Biochemist: The starting design is a 91-residue minibinder: GMQGYLNRTSAIYDSAVRQVFAVLRRPGISKAEAKRQARAIMARAKRALRRLKREVLNDPGLTPREIRKIVQFIDNSIDAFGWIDWPLDNS

Its target is a muconolactone isomerase domain-containing protein from Hymenobacter: MTLRLPEYFDEGFMALIPAHRTFVNQLMEEGAVEVYAISADRSRGWITMNGASSEEVRAVVELLPLYRYFRQVEIDELFLFDSTASRFPRISLN

This is the structural model for those sequences.
């Protein structure tokens, strides 16, 4: 998933950040999230997720505490995901 | 207990956020003065959160799992102030 964040963030946004980060941390512990990244200027985010379907992934995204602030949310199924922590085998799976 | 620590963490963080935004909304305040006061508020809150983290790490009544979850929430609260530092430095 890729997303844009608002150019300005208000008191409501700031109040949700700890809960949002904690929820993402829980998803990472459960294996539902592999990568969570925010650009240095805080304008963009990337969340790489695992799920049984795109519908399941979308349902989880909508539970994120900061979801109501997300702009231009794009969810794409990945054919290939490879990282320094692991290498994707030629035969599928993650 | 664990819920008590989570509530204390939220109380410290939410109070600091309210104070920062009250400063930023103050009529007639200069950008430089608003930045100075906001950073002072956040610094005090971070010190309070770090003290709370020490209490958690030393509480014999908490399980290792409970300590990990509370500390994670405290650290996420400390790190959240970094979202404000970027706009304050670039405005």
């Amino acid at each position: 998933m890729t997303l844009r964040l608002p150019e300005y963030f208000d008191e409501g946004f700031m109040a949700l950040i700890p809960a949002h980060r904690t929820f993402v941390n829980q998803l990472m512990e459960e294996g539902a999230v592999e990568v969570y990244a925010i650009s240095a200027d805080r304008s963009r985010g990337w969340i790489t997720m695992n799920g049984a379907s795109s519908e399941e992934v979308r349902a989880v995204v909508e539970l994120l505490p900061l979801y109501r602030y997300f702009r231009q949310v794009e969810i794409d199924e990945l054919f290939l995901f490879d990282s320094t922590a692991s290498r994707f085998p030629r035969i599928s799976l993650n | 207990g664990m819920q008590g620590y989570l509530n204390r963490t939220s109380a410290i963080y939410d109070s600091a956020v309210r104070q920062v935004f009250a400063v930023l909304r103050r009529p007639g305040i200069s950008k430089a003065e608003a930045k100075r006061q906001a950073r002072a508020i956040m610094a005090r809150a971070k010190r309070a959160l770090r003290r709370l983290k020490r209490e958690v790490l030393n509480d014999p009544g908490l399980t290792p799992r409970e300590i990990r979850k509370i500390v994670q929430f405290i650290d996420n609260s400390i790190d959240a102030f970094g979202w404000i530092d970027w706009p304050l430095d670039n405005s």

How does the binder sit?

Structural biologist: It uses helices 1 and 3. On helix 1, Y13, V17 and F21 gather around target M14, while R25 pairs with target E11. Helix 3 runs from salt bridges with target E29, past target P18, to a largely hydrophobic patch holding binder W83. All structures and binding changes here are computed, with no measurement to confirm them.

Biochemist: What comes of the first step, G to W at position 82?

Structural biologist: The calculation is indifferent, so the starting design remains the current lead. The glycine backbone in helix 3 hydrogen-bonds to target R42. Tryptophan rests against that arginine instead, perhaps an even trade.

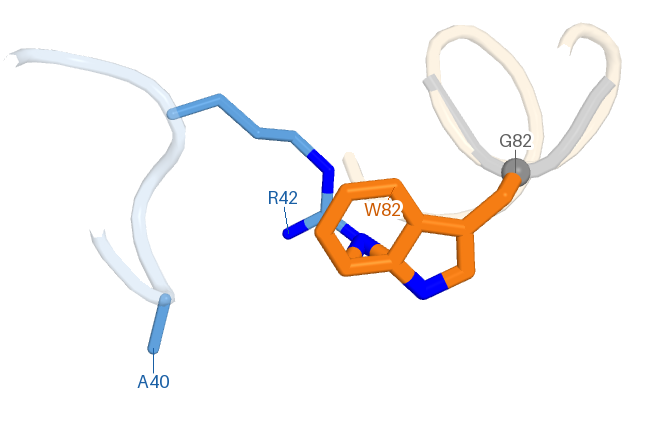
G to W at position 82 near target A40 and R42, with the old residue gray, the new one orange and the target blue. In every panel, a dashed line is a polar contact in that particular model; some don't hold up in repeat predictions, and the text doesn't count them.

Biochemist: And N to L at position 76?

Structural biologist: It is expected to make little difference, and asparagine stays. Leucine lies against target R21 and T22 but cannot make the amide's hydrogen bonds to T22 and N25, and binder S77 leaves target P18. Nonpolar contact may offset those losses.

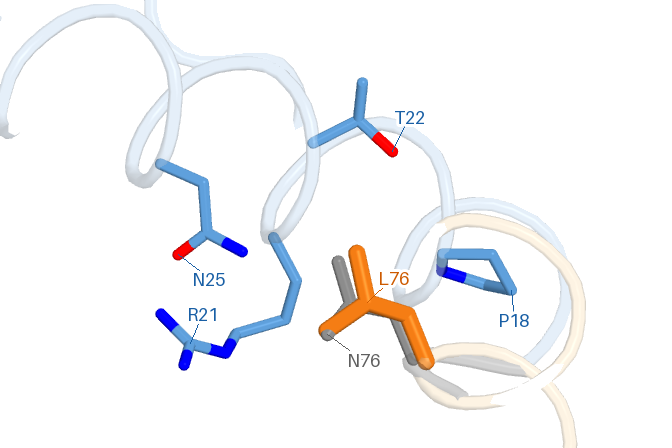
N to L at position 76, with target P18, R21, T22 and N25.

Biochemist: What about V to L at position 17 with F to A at position 73?

Structural biologist: Binding is about as likely, by the model, and neither is kept. Leucine reaches beyond target M14 to E11 and A15, while alanine gives up the ring's contact with target P18. A gain could be masking a loss.

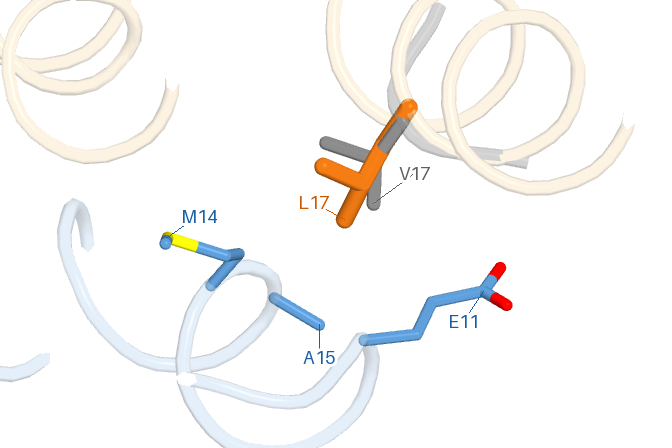
V to L at position 17, with target E11, M14 and A15.

Biochemist: D to K at position 14, together with R to Y at position 65?

Structural biologist: This pair is expected to help, and the result becomes the current lead. Neither old residue had a lasting contact. Now lysine grazes target A15, tyrosine brushes target Q26, and binder F73 gains target T22. Such light contacts don't clearly explain the improvement or single out either mutation.

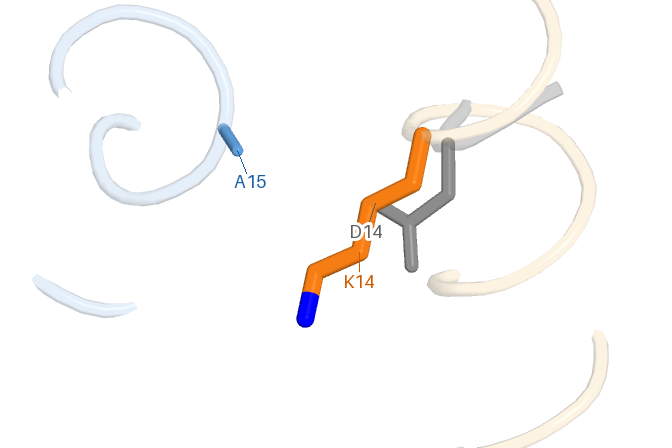
D to K at position 14, beside target A15.

Biochemist: How does I to L at position 84 fare?

Structural biologist: The calculation has no real preference, so isoleucine remains. Both isomers offer target M14 a similar hydrophobic surface, and a new contact between binder W86 and target A40 brings no evident benefit.

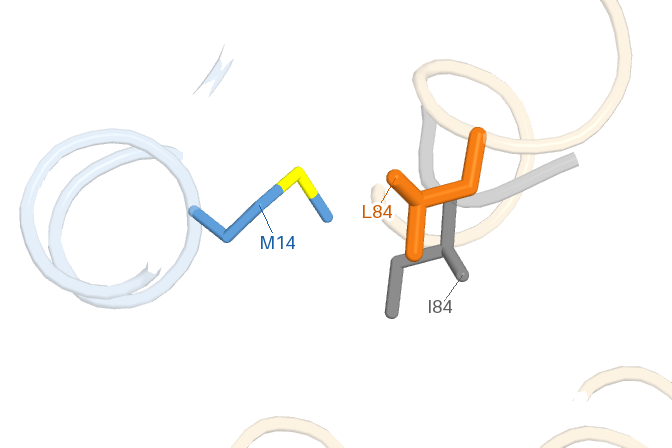
I to L at position 84, beside target M14.

Biochemist: Y to L at position 13?

Structural biologist: That design is less likely to bind, by the model, and is dropped. Tyrosine covers target M14, A15 and P18 and hydrogen-bonds to the M14 backbone. Leucine keeps only P18, probably because it lacks both the reach and the hydroxyl.

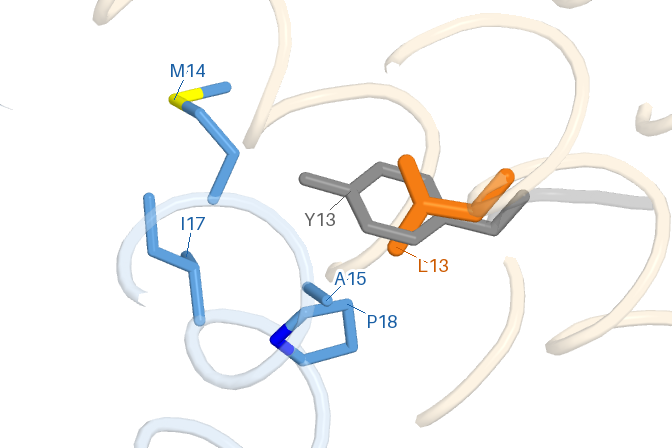
Y to L at position 13, with target M14, A15, I17 and P18.

Biochemist: What of K to W at position 14 and G to M at position 82?

Structural biologist: Together they are disfavored by the calculation, so the current lead stands. Tryptophan sits more fully on target A15 than lysine does, and methionine preserves the backbone hydrogen bond to target R42. The contacts leave this setback unexplained.

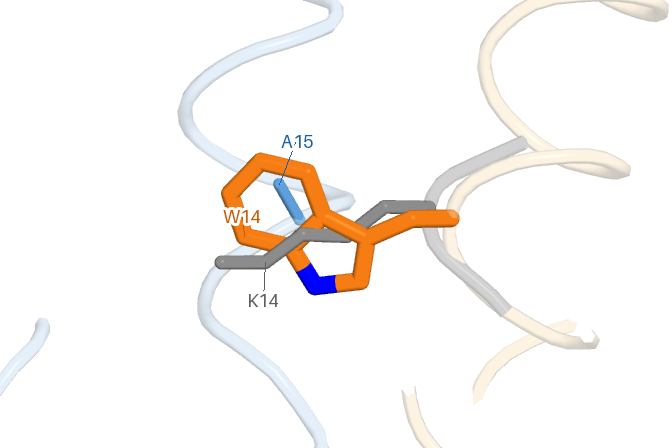
K to W at position 14, beside target A15.

Biochemist: And F to P at position 21?

Structural biologist: It is expected to hurt and isn't kept. Phenylalanine spans target D10, E11 and M14, whereas proline meets only M14. Binder R25 also loses its salt bridge to target E11, and binder W83 loses target M14. Lacking a backbone NH, proline may distort helix 1 too.

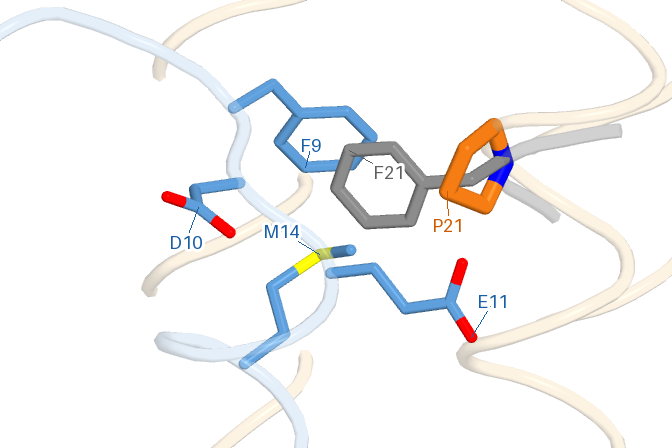
F to P at position 21, with target F9, D10, E11 and M14.

Biochemist: How about F to Y at position 21?

Structural biologist: Tyrosine is favored by the calculation and joins the current lead. It retains the ring's contacts with target D10, E11 and M14 and adds a hydrogen bond to the backbone of target F9. Since the side chains differ only by a hydroxyl, that bond is the likely reason.

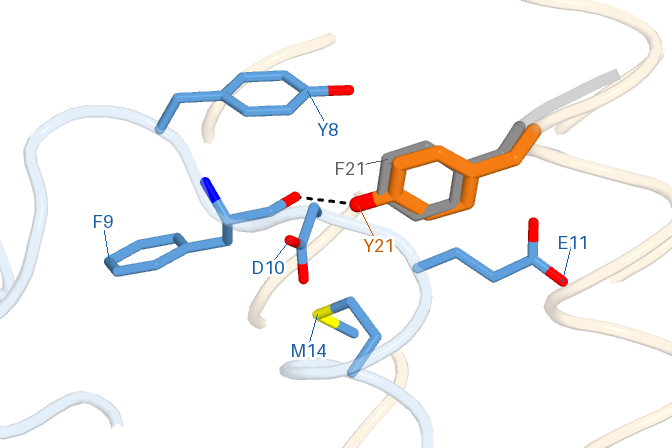
F to Y at position 21, with target Y8, F9, D10, E11 and M14.

Biochemist: The next step pairs F to K at position 73 with A to L at position 80. What happens?

Structural biologist: Binding becomes far less likely, by the model, and both are discarded. Lysine abandons the ring's contacts with target P18 and T22. Leucine keeps target I17 and P18 and adds R21. Elsewhere, binder Y13 and K14 lose target A15, and binder K69 loses a hydrogen bond to target Q26. The missing ring, crowding by leucine, or both could be responsible.

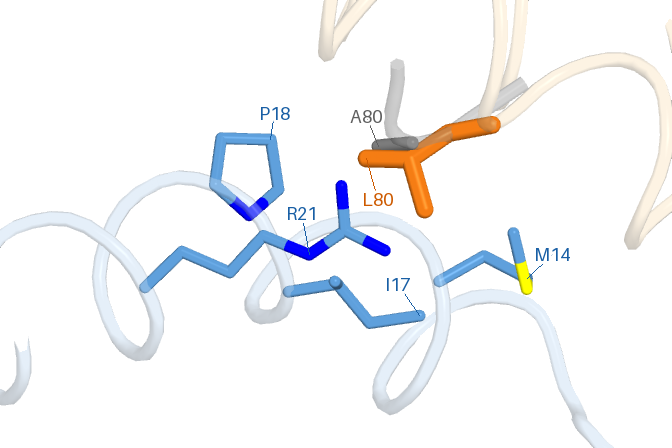
A to L at position 80, with target M14, I17, P18 and R21.

Biochemist: Y to L at position 21, plus D to Q at position 75?

Structural biologist: The calculation disfavors them, leaving the current lead in place. Leucine touches only target E11, without the bond to F9, and binder R18 replaces R25 as that glutamate's partner. Position 75 has no stable contact either way, so losing tyrosine is the likelier cause, though it isn't isolated.

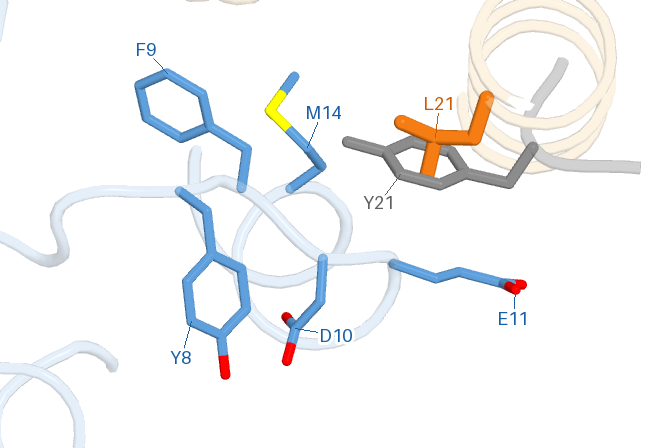
Y to L at position 21, with target Y8, F9, D10, E11 and M14.

Biochemist: What about Q to L at position 72 with F to N at position 73?

Structural biologist: They are expected to hurt, and neither carries forward. Leucine stays against target N25 but forfeits glutamine's hydrogen bond to target E29. Asparagine hydrogen-bonds to target T22 in place of the ring's packing against P18 and T22. The new bond apparently cannot repay the combined losses.

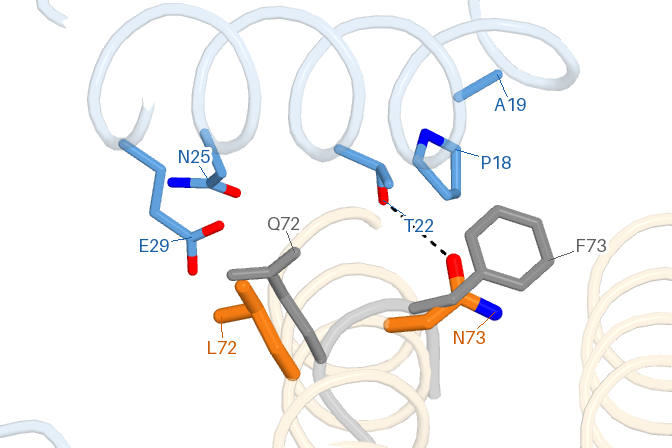
Q to L at position 72 and F to N at position 73, with target P18, A19, T22, N25 and E29.

Biochemist: K to L at position 14 and R to Y at position 68?

Structural biologist: The calculation is neutral, so the current lead is unchanged. Leucine meets target A15 as lysine does. Tyrosine replaces the salt bridge to target E29 with a hydrogen bond and packing, which may serve comparably.

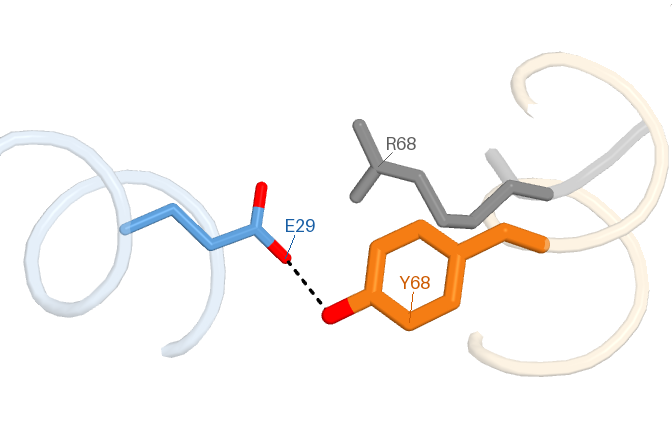
R to Y at position 68, beside target E29.

Biochemist: And Y to M at position 21 with D to N at position 75?

Structural biologist: This design is less likely to bind, by the model, and is set aside. Methionine reaches target D10 and E11 but loses M14 and the F9 backbone bond, while position 75 still makes no lasting contact. A flexible chain seems a poor substitute for the ring, although the second mutation could contribute.

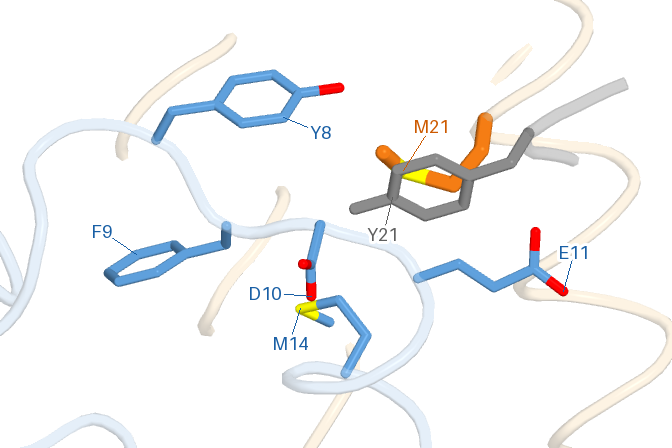
Y to M at position 21, with target Y8, F9, D10, E11 and M14.

Biochemist: What does Y to I at position 13 do?

Structural biologist: It is expected to hurt badly, so tyrosine stays. Like leucine, isoleucine holds only target P18, losing A15 and M14 along with the backbone bond. Binder K14 also comes off target A15, and binder Q72 off target N25. Branching close to the backbone may make it fit this helix less well.

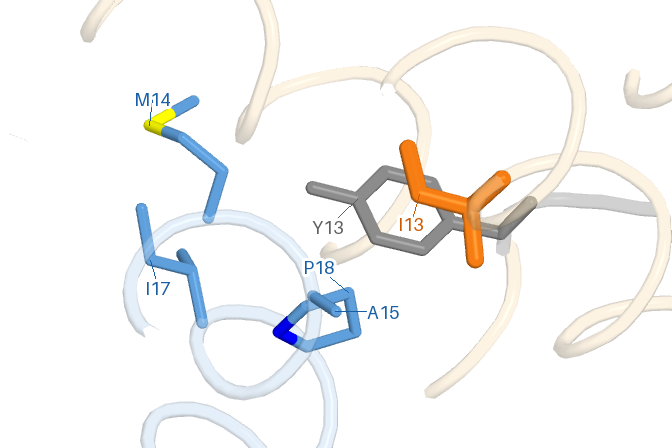
Y to I at position 13, with target M14, A15, I17 and P18.

Biochemist: W to F at position 86, with P to M at position 87?

Structural biologist: The pair is favored by the calculation and enters the current lead. The smaller ring keeps tryptophan's contacts with target D41 and R42. Methionine just reaches target Y8 and F9, where proline by now has no stable contact. On helix 1, K14 loses target A15 and V17 loses target E11. Removing proline might steady the end of helix 3, but neither mutation can be credited alone.

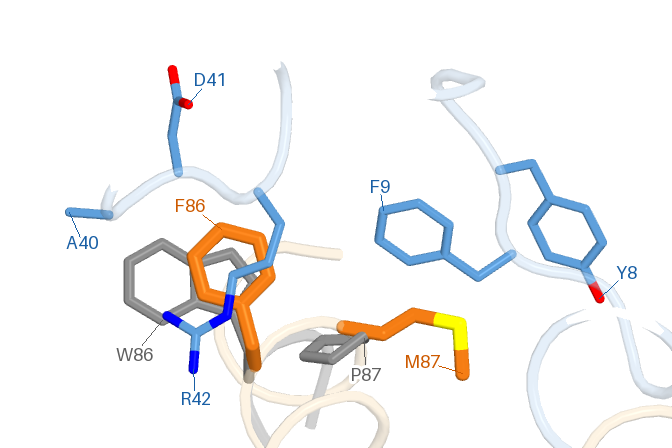
W to F at position 86 and P to M at position 87, with target Y8, F9, A40, D41 and R42.

Biochemist: And R to E at position 25 with F to R at position 86?

Structural biologist: They are expected neither to help nor to hurt, and aren't adopted. Glutamate loses the salt bridge to target E11, although binder V17 and R18 now touch that residue. Arginine hydrogen-bonds to the backbone of target A40 but lies against the like-charged R42, and binder W83 loses target I38. Gains and losses may cancel.

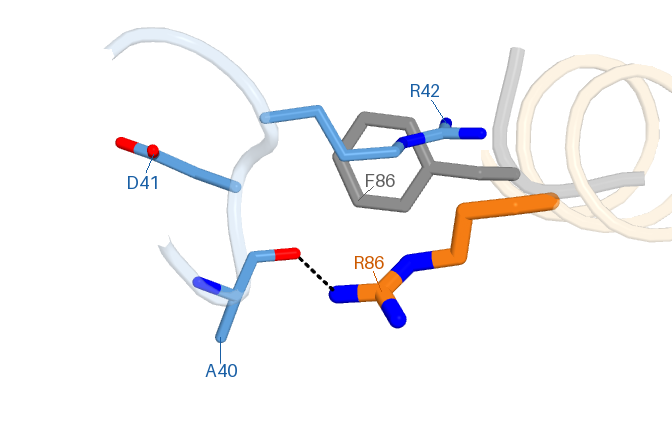
F to R at position 86, with target A40, D41 and R42.

Biochemist: Which design is best overall?

Structural biologist: The one carrying K14, Y21, Y65, F86 and M87, which by the model is far more likely to bind than the start: GMQGYLNRTSAIYKSAVRQVYAVLRRPGISKAEAKRQARAIMARAKRALRRLKREVLNDPGLTPYEIRKIVQFIDNSIDAFGWIDFMLDNS

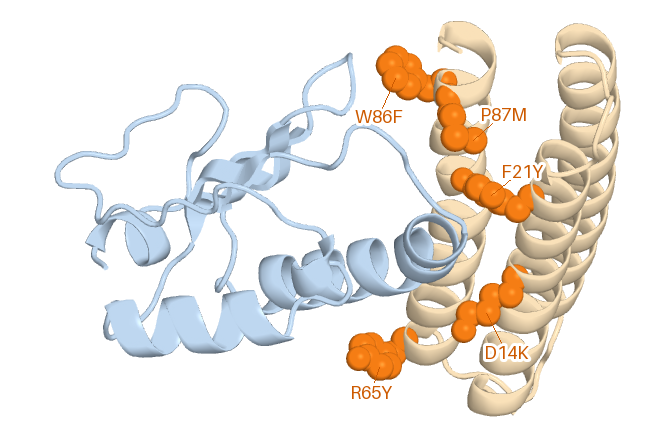
The final complex, with the target pale blue, the binder pale orange and side chains that differ from the start as orange spheres.

Biochemist: So what does this target want from a binder?

Structural biologist: The predictions favor tyrosines at binder positions 13 and 21, each laying a ring against target M14 and hydrogen-bonding to the target's backbone. On helix 3, they favor F86 with M87, and the K14 and Y65 pair helps in the model for less clear reasons.

Binder W83 sits among target L5, F9, F13, M14, I17, I38 and R42, and looks central, though no mutation probes it. Binder I84 covers target M14, while binder F73, S77 and A80 surround target P18. Along the polar edge, binder R68, K69 and Q72 engage target E29, binder N76 bonds to target T22 and N25, and binder R25 pairs with target E11. Several of these polar contacts appear replaceable.

The predictions argue against aliphatic side chains at 13, and against proline or other nonaromatic residues at 21. They also suggest caution with polar residues at 73 and bulk at 80, though that evidence comes only from paired mutations.